# Interface changes in an antibody Fv against a bacterial four-helix bundle protein

The starting design was an antibody Fv that had no reliably modelled position on its target, a bacterial four-helix bundle protein. All structures and binding effects described here were predicted computationally, and none was measured.

Target sequence: MEVRSYRDLMVWKKSMDLAAAVYRLTRQMPKQEEYRITSQMIRASTSVPANIAEGHGRGTRKDYANFVSIARGSLFELETFVLLVQHLKIAEDEQCVSILEQADEVSRMLTALRARLVPRT

Starting design: VH: QVQLVQSGAEVKKPGSSVKVSCKASGYTYILDLIHWVRQAPGQGLEWMGEIWMDGDREDYNQRFKGRVTITADESTSTAYMELSSLRSEDTAVYYCARYNIDPTQTIDIWGQGTLVTVSS VL: DIVMTQTPLSLSVTPGQPASISCRSSQSLVSSDGFTSLHWYLQKPGQSPQLLIYEVSKRFSGVPDRFSGSGSGTDFTLKISRVEAEDVGVYYCMQDTHLPGTFGQGTKLEIK

Residues were numbered sequentially along each chain, without an antibody numbering scheme. Each mutant was made from, and compared with, the best design so far, called the template.

## 1. Heavy-chain D56Q + light-chain L99D

Heavy-chain D56Q + light-chain L99D was predicted to weaken binding. The swaps removed a negative charge from CDR-H2 and put one in place of a CDR-L3 leucine. Neither design could be placed with confidence, so no contact explained the loss.

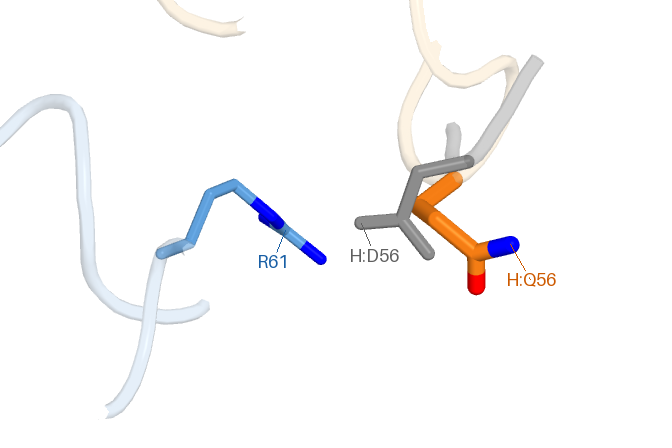
Heavy-chain D56Q is shown with target R61, with the old side chain in gray, the new one in orange and the target in blue. Only one of the repeated predictions is pictured each time, with dashes for its possible hydrogen bonds; the text goes by what most predictions agree on, which may be fewer bonds.

## 2. Heavy-chain E50W

Heavy-chain E50W was less likely to bind, by the model. A bulky aromatic ring replaced a CDR-H2 carboxylate, but without a dependable pose, lost charge could not be told apart from added bulk.

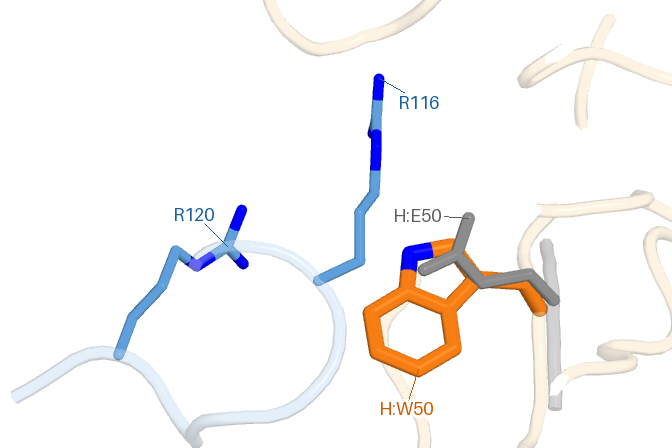
Heavy-chain E50W is shown with target R116 and R120.

## 3. Heavy-chain W52D + R57Y + Q105Y

Heavy-chain W52D + R57Y + Q105Y was predicted to bind worse. CDR-H2 became more acidic, and both it and CDR-H3 gained a tyrosine. The placement stayed uncertain, leaving the cause open.

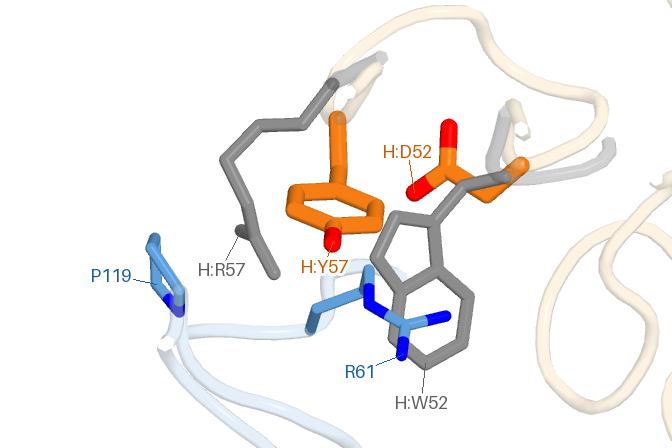
Heavy-chain R57Y + W52D is shown with target R61 and P119, with the old binder laid onto the new pose.

## 4. Heavy-chain T28E + D102I

Heavy-chain T28E + D102I was predicted to destabilize the complex. CDR-H1 gained an acid, while CDR-H3 exchanged one for a hydrophobic side chain. No trustworthy contacts were available to interpret either swap.

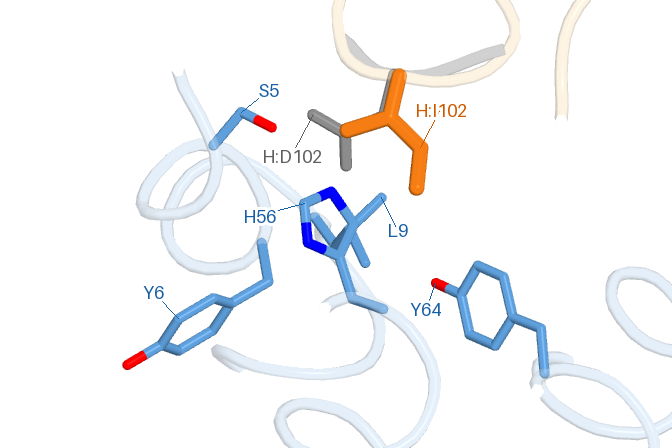
Heavy-chain D102I is shown with target S5, Y6, L9, H56 and Y64, with the old binder laid onto the new pose.

## 5. Heavy-chain H35W

By the model, heavy-chain H35W made the Fv less likely to bind. The larger ring may have crowded the base of CDR-H1, although the pose was too uncertain to show this.

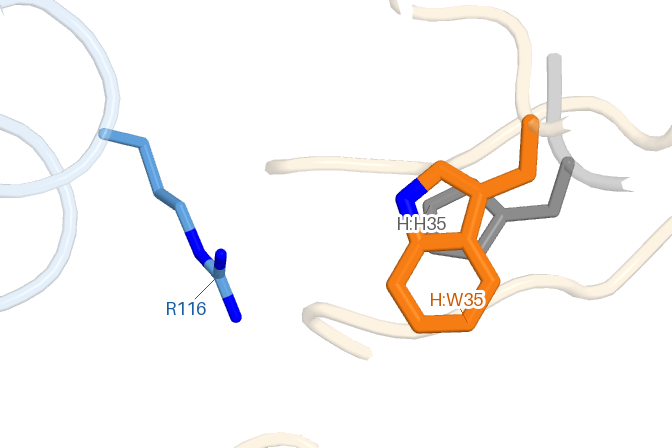
Heavy-chain H35W is shown with target R116.

## 6. Heavy-chain G26A + Y27D + D32R

Heavy-chain G26A + Y27D + D32R was predicted to weaken binding. CDR-H1 lost a flexible glycine and an aromatic ring, and the charge at position 32 was reversed. Again no clear interface emerged, and the starting design remained the template.

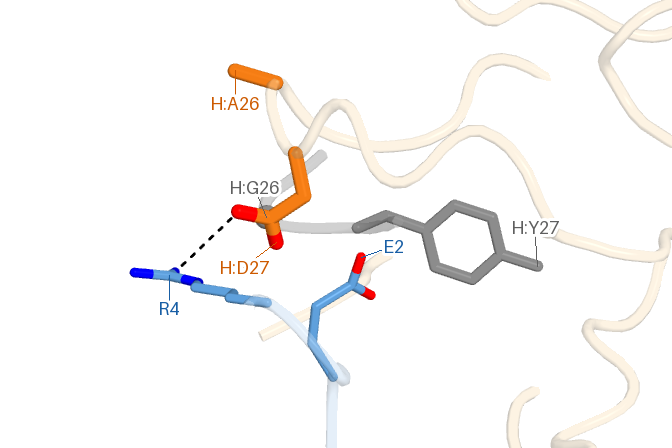
Heavy-chain Y27D + G26A is shown with target E2 and R4.

## 7. Heavy-chain W52F

Heavy-chain W52F was predicted to bind far better and became the template. The Fv now took up a well-defined position, with F52 in CDR-H2 resting against target R61. Aromatic rings make good partners for arginine, which offers a flat guanidinium group and an aliphatic stem. Phenylalanine plausibly supplied such a ring in a space too tight for tryptophan.

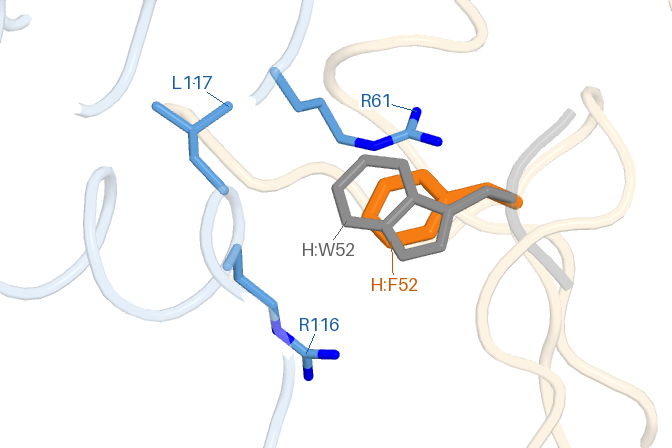
Heavy-chain W52F is shown with target R61, R116 and L117.

## 8. Heavy-chain T28I + I30S + Y99L

Heavy-chain T28I + I30S + Y99L was predicted to destabilize the complex and was dropped. In CDR-H1, T28I gave up a hydrogen bond to the backbone of target R4 and only grazed target E2, while I30S lost its packing against target G59 and R61. In CDR-H3, Y99L still touched target R116 but no longer hydrogen-bonded to it.

The pose also shifted. Heavy-chain E50 and D59 lost salt bridges to target R116 and R120, respectively, while the backbones of heavy-chain Q105 and light-chain D96 gained hydrogen bonds to those arginines. No single swap could be blamed.

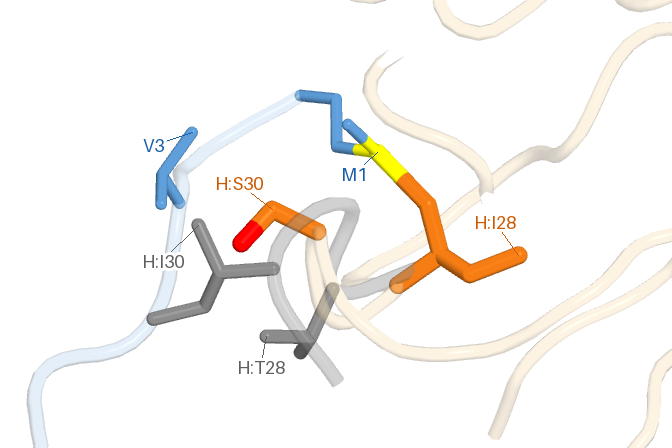
Heavy-chain I30S + T28I is shown with target M1 and V3, with the old binder laid onto the new pose.

## 9. Heavy-chain I30T

Heavy-chain I30T was far less likely to bind, by the model, and was discarded. Isoleucine had lain against target G59 and R61, and with threonine the Fv lost its defined placement altogether. This suggested that the template depended on hydrophobic bulk here, consistent with the poorer result of the mutant carrying serine.

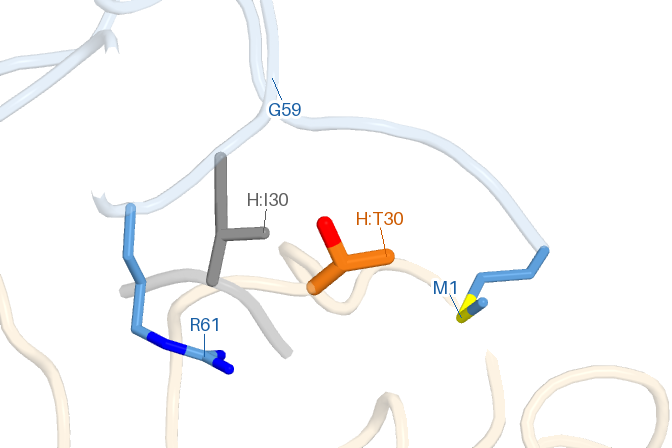
Heavy-chain I30T is shown with target M1, G59 and R61.

## 10. Light-chain D33E

Light-chain D33E left predicted binding about the same, and the template stood. The CDR-L1 aspartate had only brushed target R108 and T111, whereas the longer glutamate settled against T111. The closer contact brought no evident benefit.

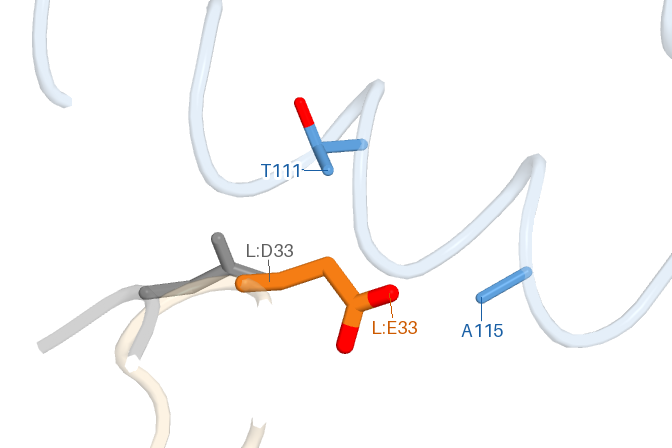
Light-chain D33E is shown with target T111 and A115.

## 11. Heavy-chain T28L + L33I + F52W

Heavy-chain T28L + L33I + F52W was predicted to bind far worse and was not kept. In the template, T28 had hydrogen-bonded to the backbone of target R4, L33 had met target R116 and F52 had met target R61. The mutant had no reliable pose. Restoring tryptophan was the likeliest cause, given mutant 7, although the CDR-H1 swaps may have contributed.

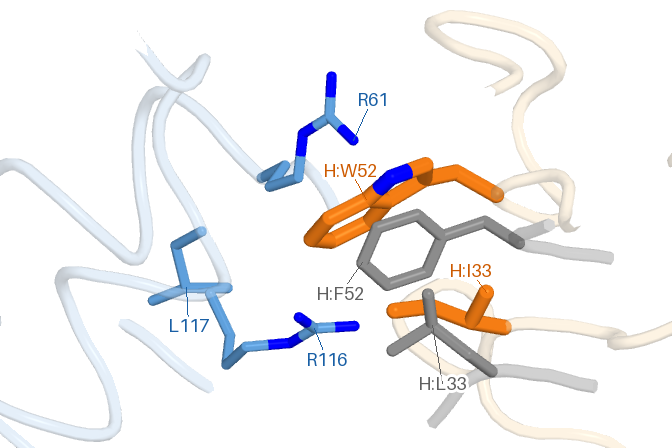
Heavy-chain F52W + L33I is shown with target R61, R116 and L117.

## 12. Light-chain F35L + H98F + G101D

Light-chain F35L + H98F + G101D was predicted to stabilize the complex, and all three swaps were carried forward. In CDR-L1, F35L moved its packing along the target helix from R108 to T111 and A112. In CDR-L3, neither original residue had held a steady contact, but F98 now lightly touched target R120 and D101 formed a salt bridge with it.

Elsewhere, the light-chain D96 backbone gained hydrogen bonds to target R116 and R120, and heavy-chain Q105 reached target A112. Heavy-chain I30 lost contact with target G59, and heavy-chain D59 lost its bridge to target R120, so that arginine changed acidic partners. The new pairing may have helped, but no swap was tested alone.

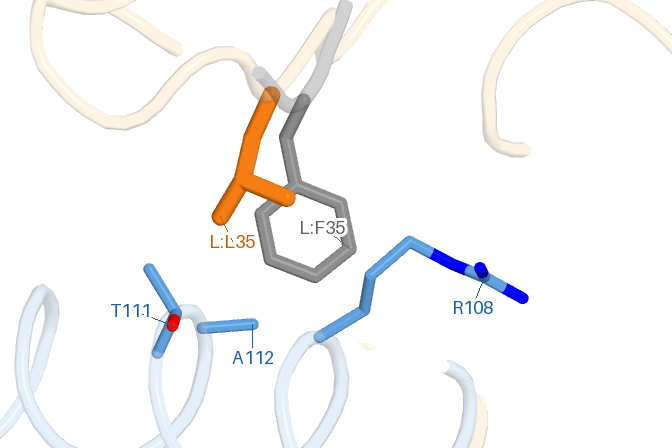
Light-chain F35L is shown with target R108, T111 and A112, with the old binder laid onto the new pose.

## 13. Heavy-chain T28I + D54N + P103I

Heavy-chain T28I + D54N + P103I was predicted to weaken binding and was set aside. D54N removed a CDR-H2 salt bridge with target R61, which a neutral amide could not reproduce despite its similar shape. T28I lost faint contacts with the target's N-terminus, and P103I loosened CDR-H3 packing against target M10. The lost charge was a plausible cause, though not an isolated one.

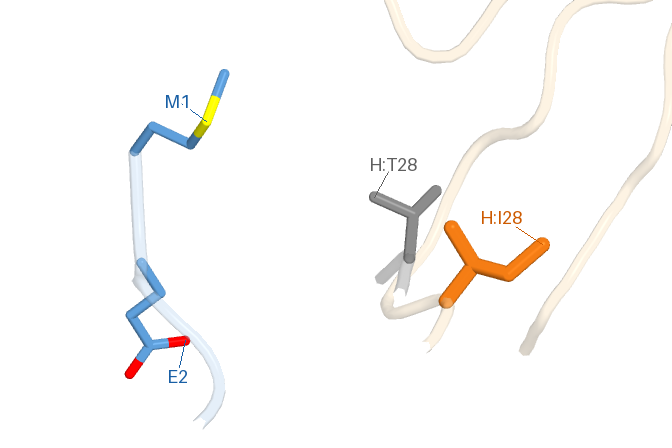
Heavy-chain T28I is shown with target M1 and E2.

## 14. Heavy-chain L31Y + Q105S

Heavy-chain L31Y + Q105S was predicted to strengthen binding and became the template. Leucine in CDR-H1 had touched only target Y64, whereas the larger tyrosine spanned target T60, R61, Y64 and L117. Serine in CDR-H3 preserved the contact with target A112.

Heavy-chain T28 also gained a backbone-to-backbone hydrogen bond with target E2, while heavy-chain I101 and D102 met target L117 and V11, respectively. Tyrosine's wider reach offered an explanation, but its effect was not separated from that of the serine.

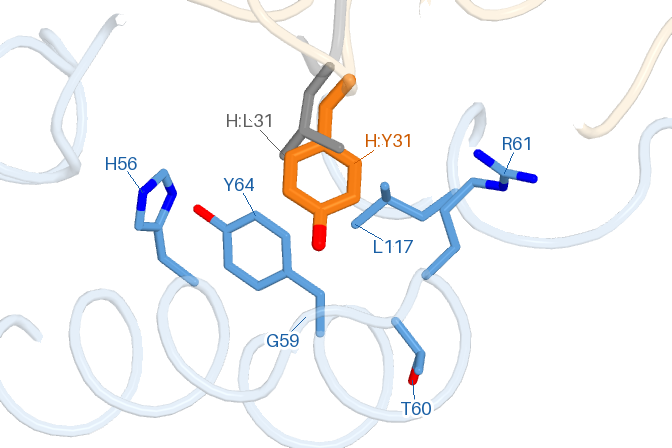
Heavy-chain L31Y is shown with target H56, G59, T60, R61, Y64 and L117.

## 15. Heavy-chain Y99F

With heavy-chain Y99F, predicted binding was essentially unchanged, so tyrosine was retained. Either ring lay against target R116, although heavy-chain F52 lost its own contact with that arginine. The hydroxyl appeared dispensable in this template.

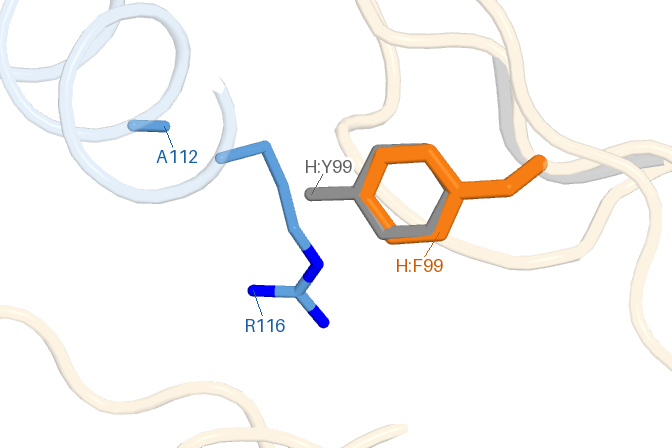
Heavy-chain Y99F is shown with target A112 and R116.

## 16. Heavy-chain Y29F + I101Y + S105G

Heavy-chain Y29F + I101Y + S105G was about as likely to bind as the template, by the model, and was not adopted. Y29F stayed against target H56 but lost its hydrogen bond there and its packing with target R4 and L9. I101Y kept target L113 but not L117, and S105G released target A112.

The backbone bond from heavy-chain T28 to target E2 and the salt bridge from heavy-chain D32 to target R4 also disappeared. Relief of a like-charge approach between heavy-chain R57 and target R61 may have compensated, but the contacts did not fully explain the tolerance.

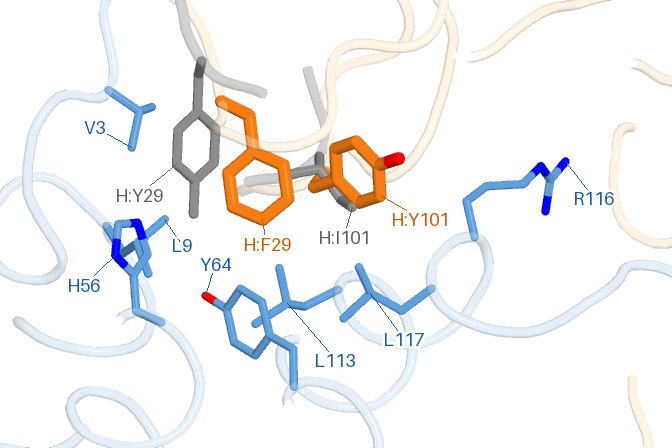
Heavy-chain Y29F + I101Y is shown with target residues including L9, H56, L113 and L117.

## 17. Heavy-chain I101T

Heavy-chain I101T was predicted to bind better and was kept. Isoleucine in CDR-H3 had packed against target L113 and L117, whereas threonine only skimmed L113, so local contacts did not account for the gain.

The smaller side chain may have let CDR-H1 settle differently: heavy-chain I30 regained target G59, and heavy-chain Y31 lay against target H56 and hydrogen-bonded to its backbone. In exchange, heavy-chain Y29 and D102 lost packing with target L9 and V11, respectively, and light-chain E55 lost a salt bridge to target R108.

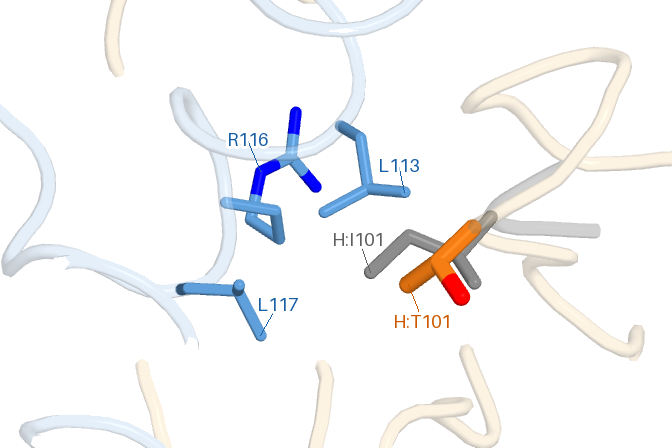
Heavy-chain I101T is shown with target L113, R116 and L117.

## The resulting design and the target's preferences

Mutant 17 was the best design overall, carrying heavy-chain L31Y + W52F + I101T + Q105S and light-chain F35L + H98F + G101D. It was predicted to bind far better than the starting design, through a confidently modelled interface.

Final design: VH: QVQLVQSGAEVKKPGSSVKVSCKASGYTYIYDLIHWVRQAPGQGLEWMGEIFMDGDREDYNQRFKGRVTITADESTSTAYMELSSLRSEDTAVYYCARYNTDPTSTIDIWGQGTLVTVSS VL: DIVMTQTPLSLSVTPGQPASISCRSSQSLVSSDGLTSLHWYLQKPGQSPQLLIYEVSKRFSGVPDRFSGSGSGTDFTLKISRVEAEDVGVYYCMQDTFLPDTFGQGTKLEIK

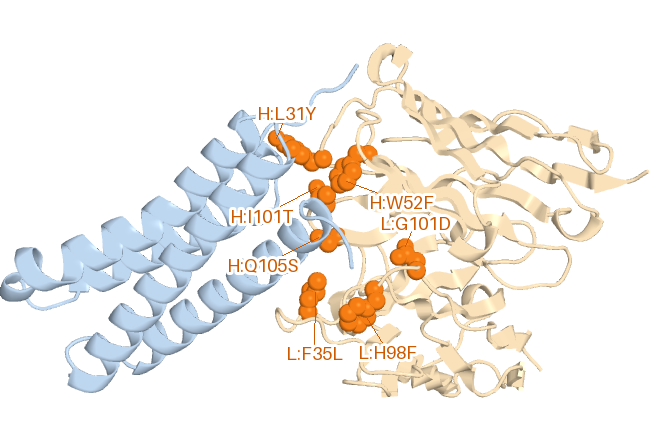
The whole final complex is shown with the target in pale blue, the binder in pale orange and side chains that differ from the start as orange spheres.

The predictions favored a binder that met the target's arginines with acids and flanking nonpolar surface. Target R4 paired with heavy-chain D32 and D102, and target R61 with heavy-chain D54 and D56. Heavy-chain E50 bridged target R116 and R120, joined by light-chain D96 at the former and light-chain D101 at the latter. Heavy-chain L33, F52 and Y99 packed around target R116.

Single swaps gave the firmest guidance, all on the heavy chain: phenylalanine over tryptophan at 52, isoleucine over threonine at 30, threonine over isoleucine at 101, and either tyrosine or phenylalanine at 99. Combined swaps were consistent with a tyrosine at heavy-chain 31, covering the target surface around H56, R61 and Y64, and a leucine at light-chain 35 beside target A112.

The predictions disfavored tryptophan at heavy-chain 35, 50 and 52, though the first two were tried only without a reliable pose, and small polar residues at heavy-chain 30. Every mutant that removed one of the arginine-pairing acids was also predicted to bind worse, which argued for keeping them, even though charge was never varied alone.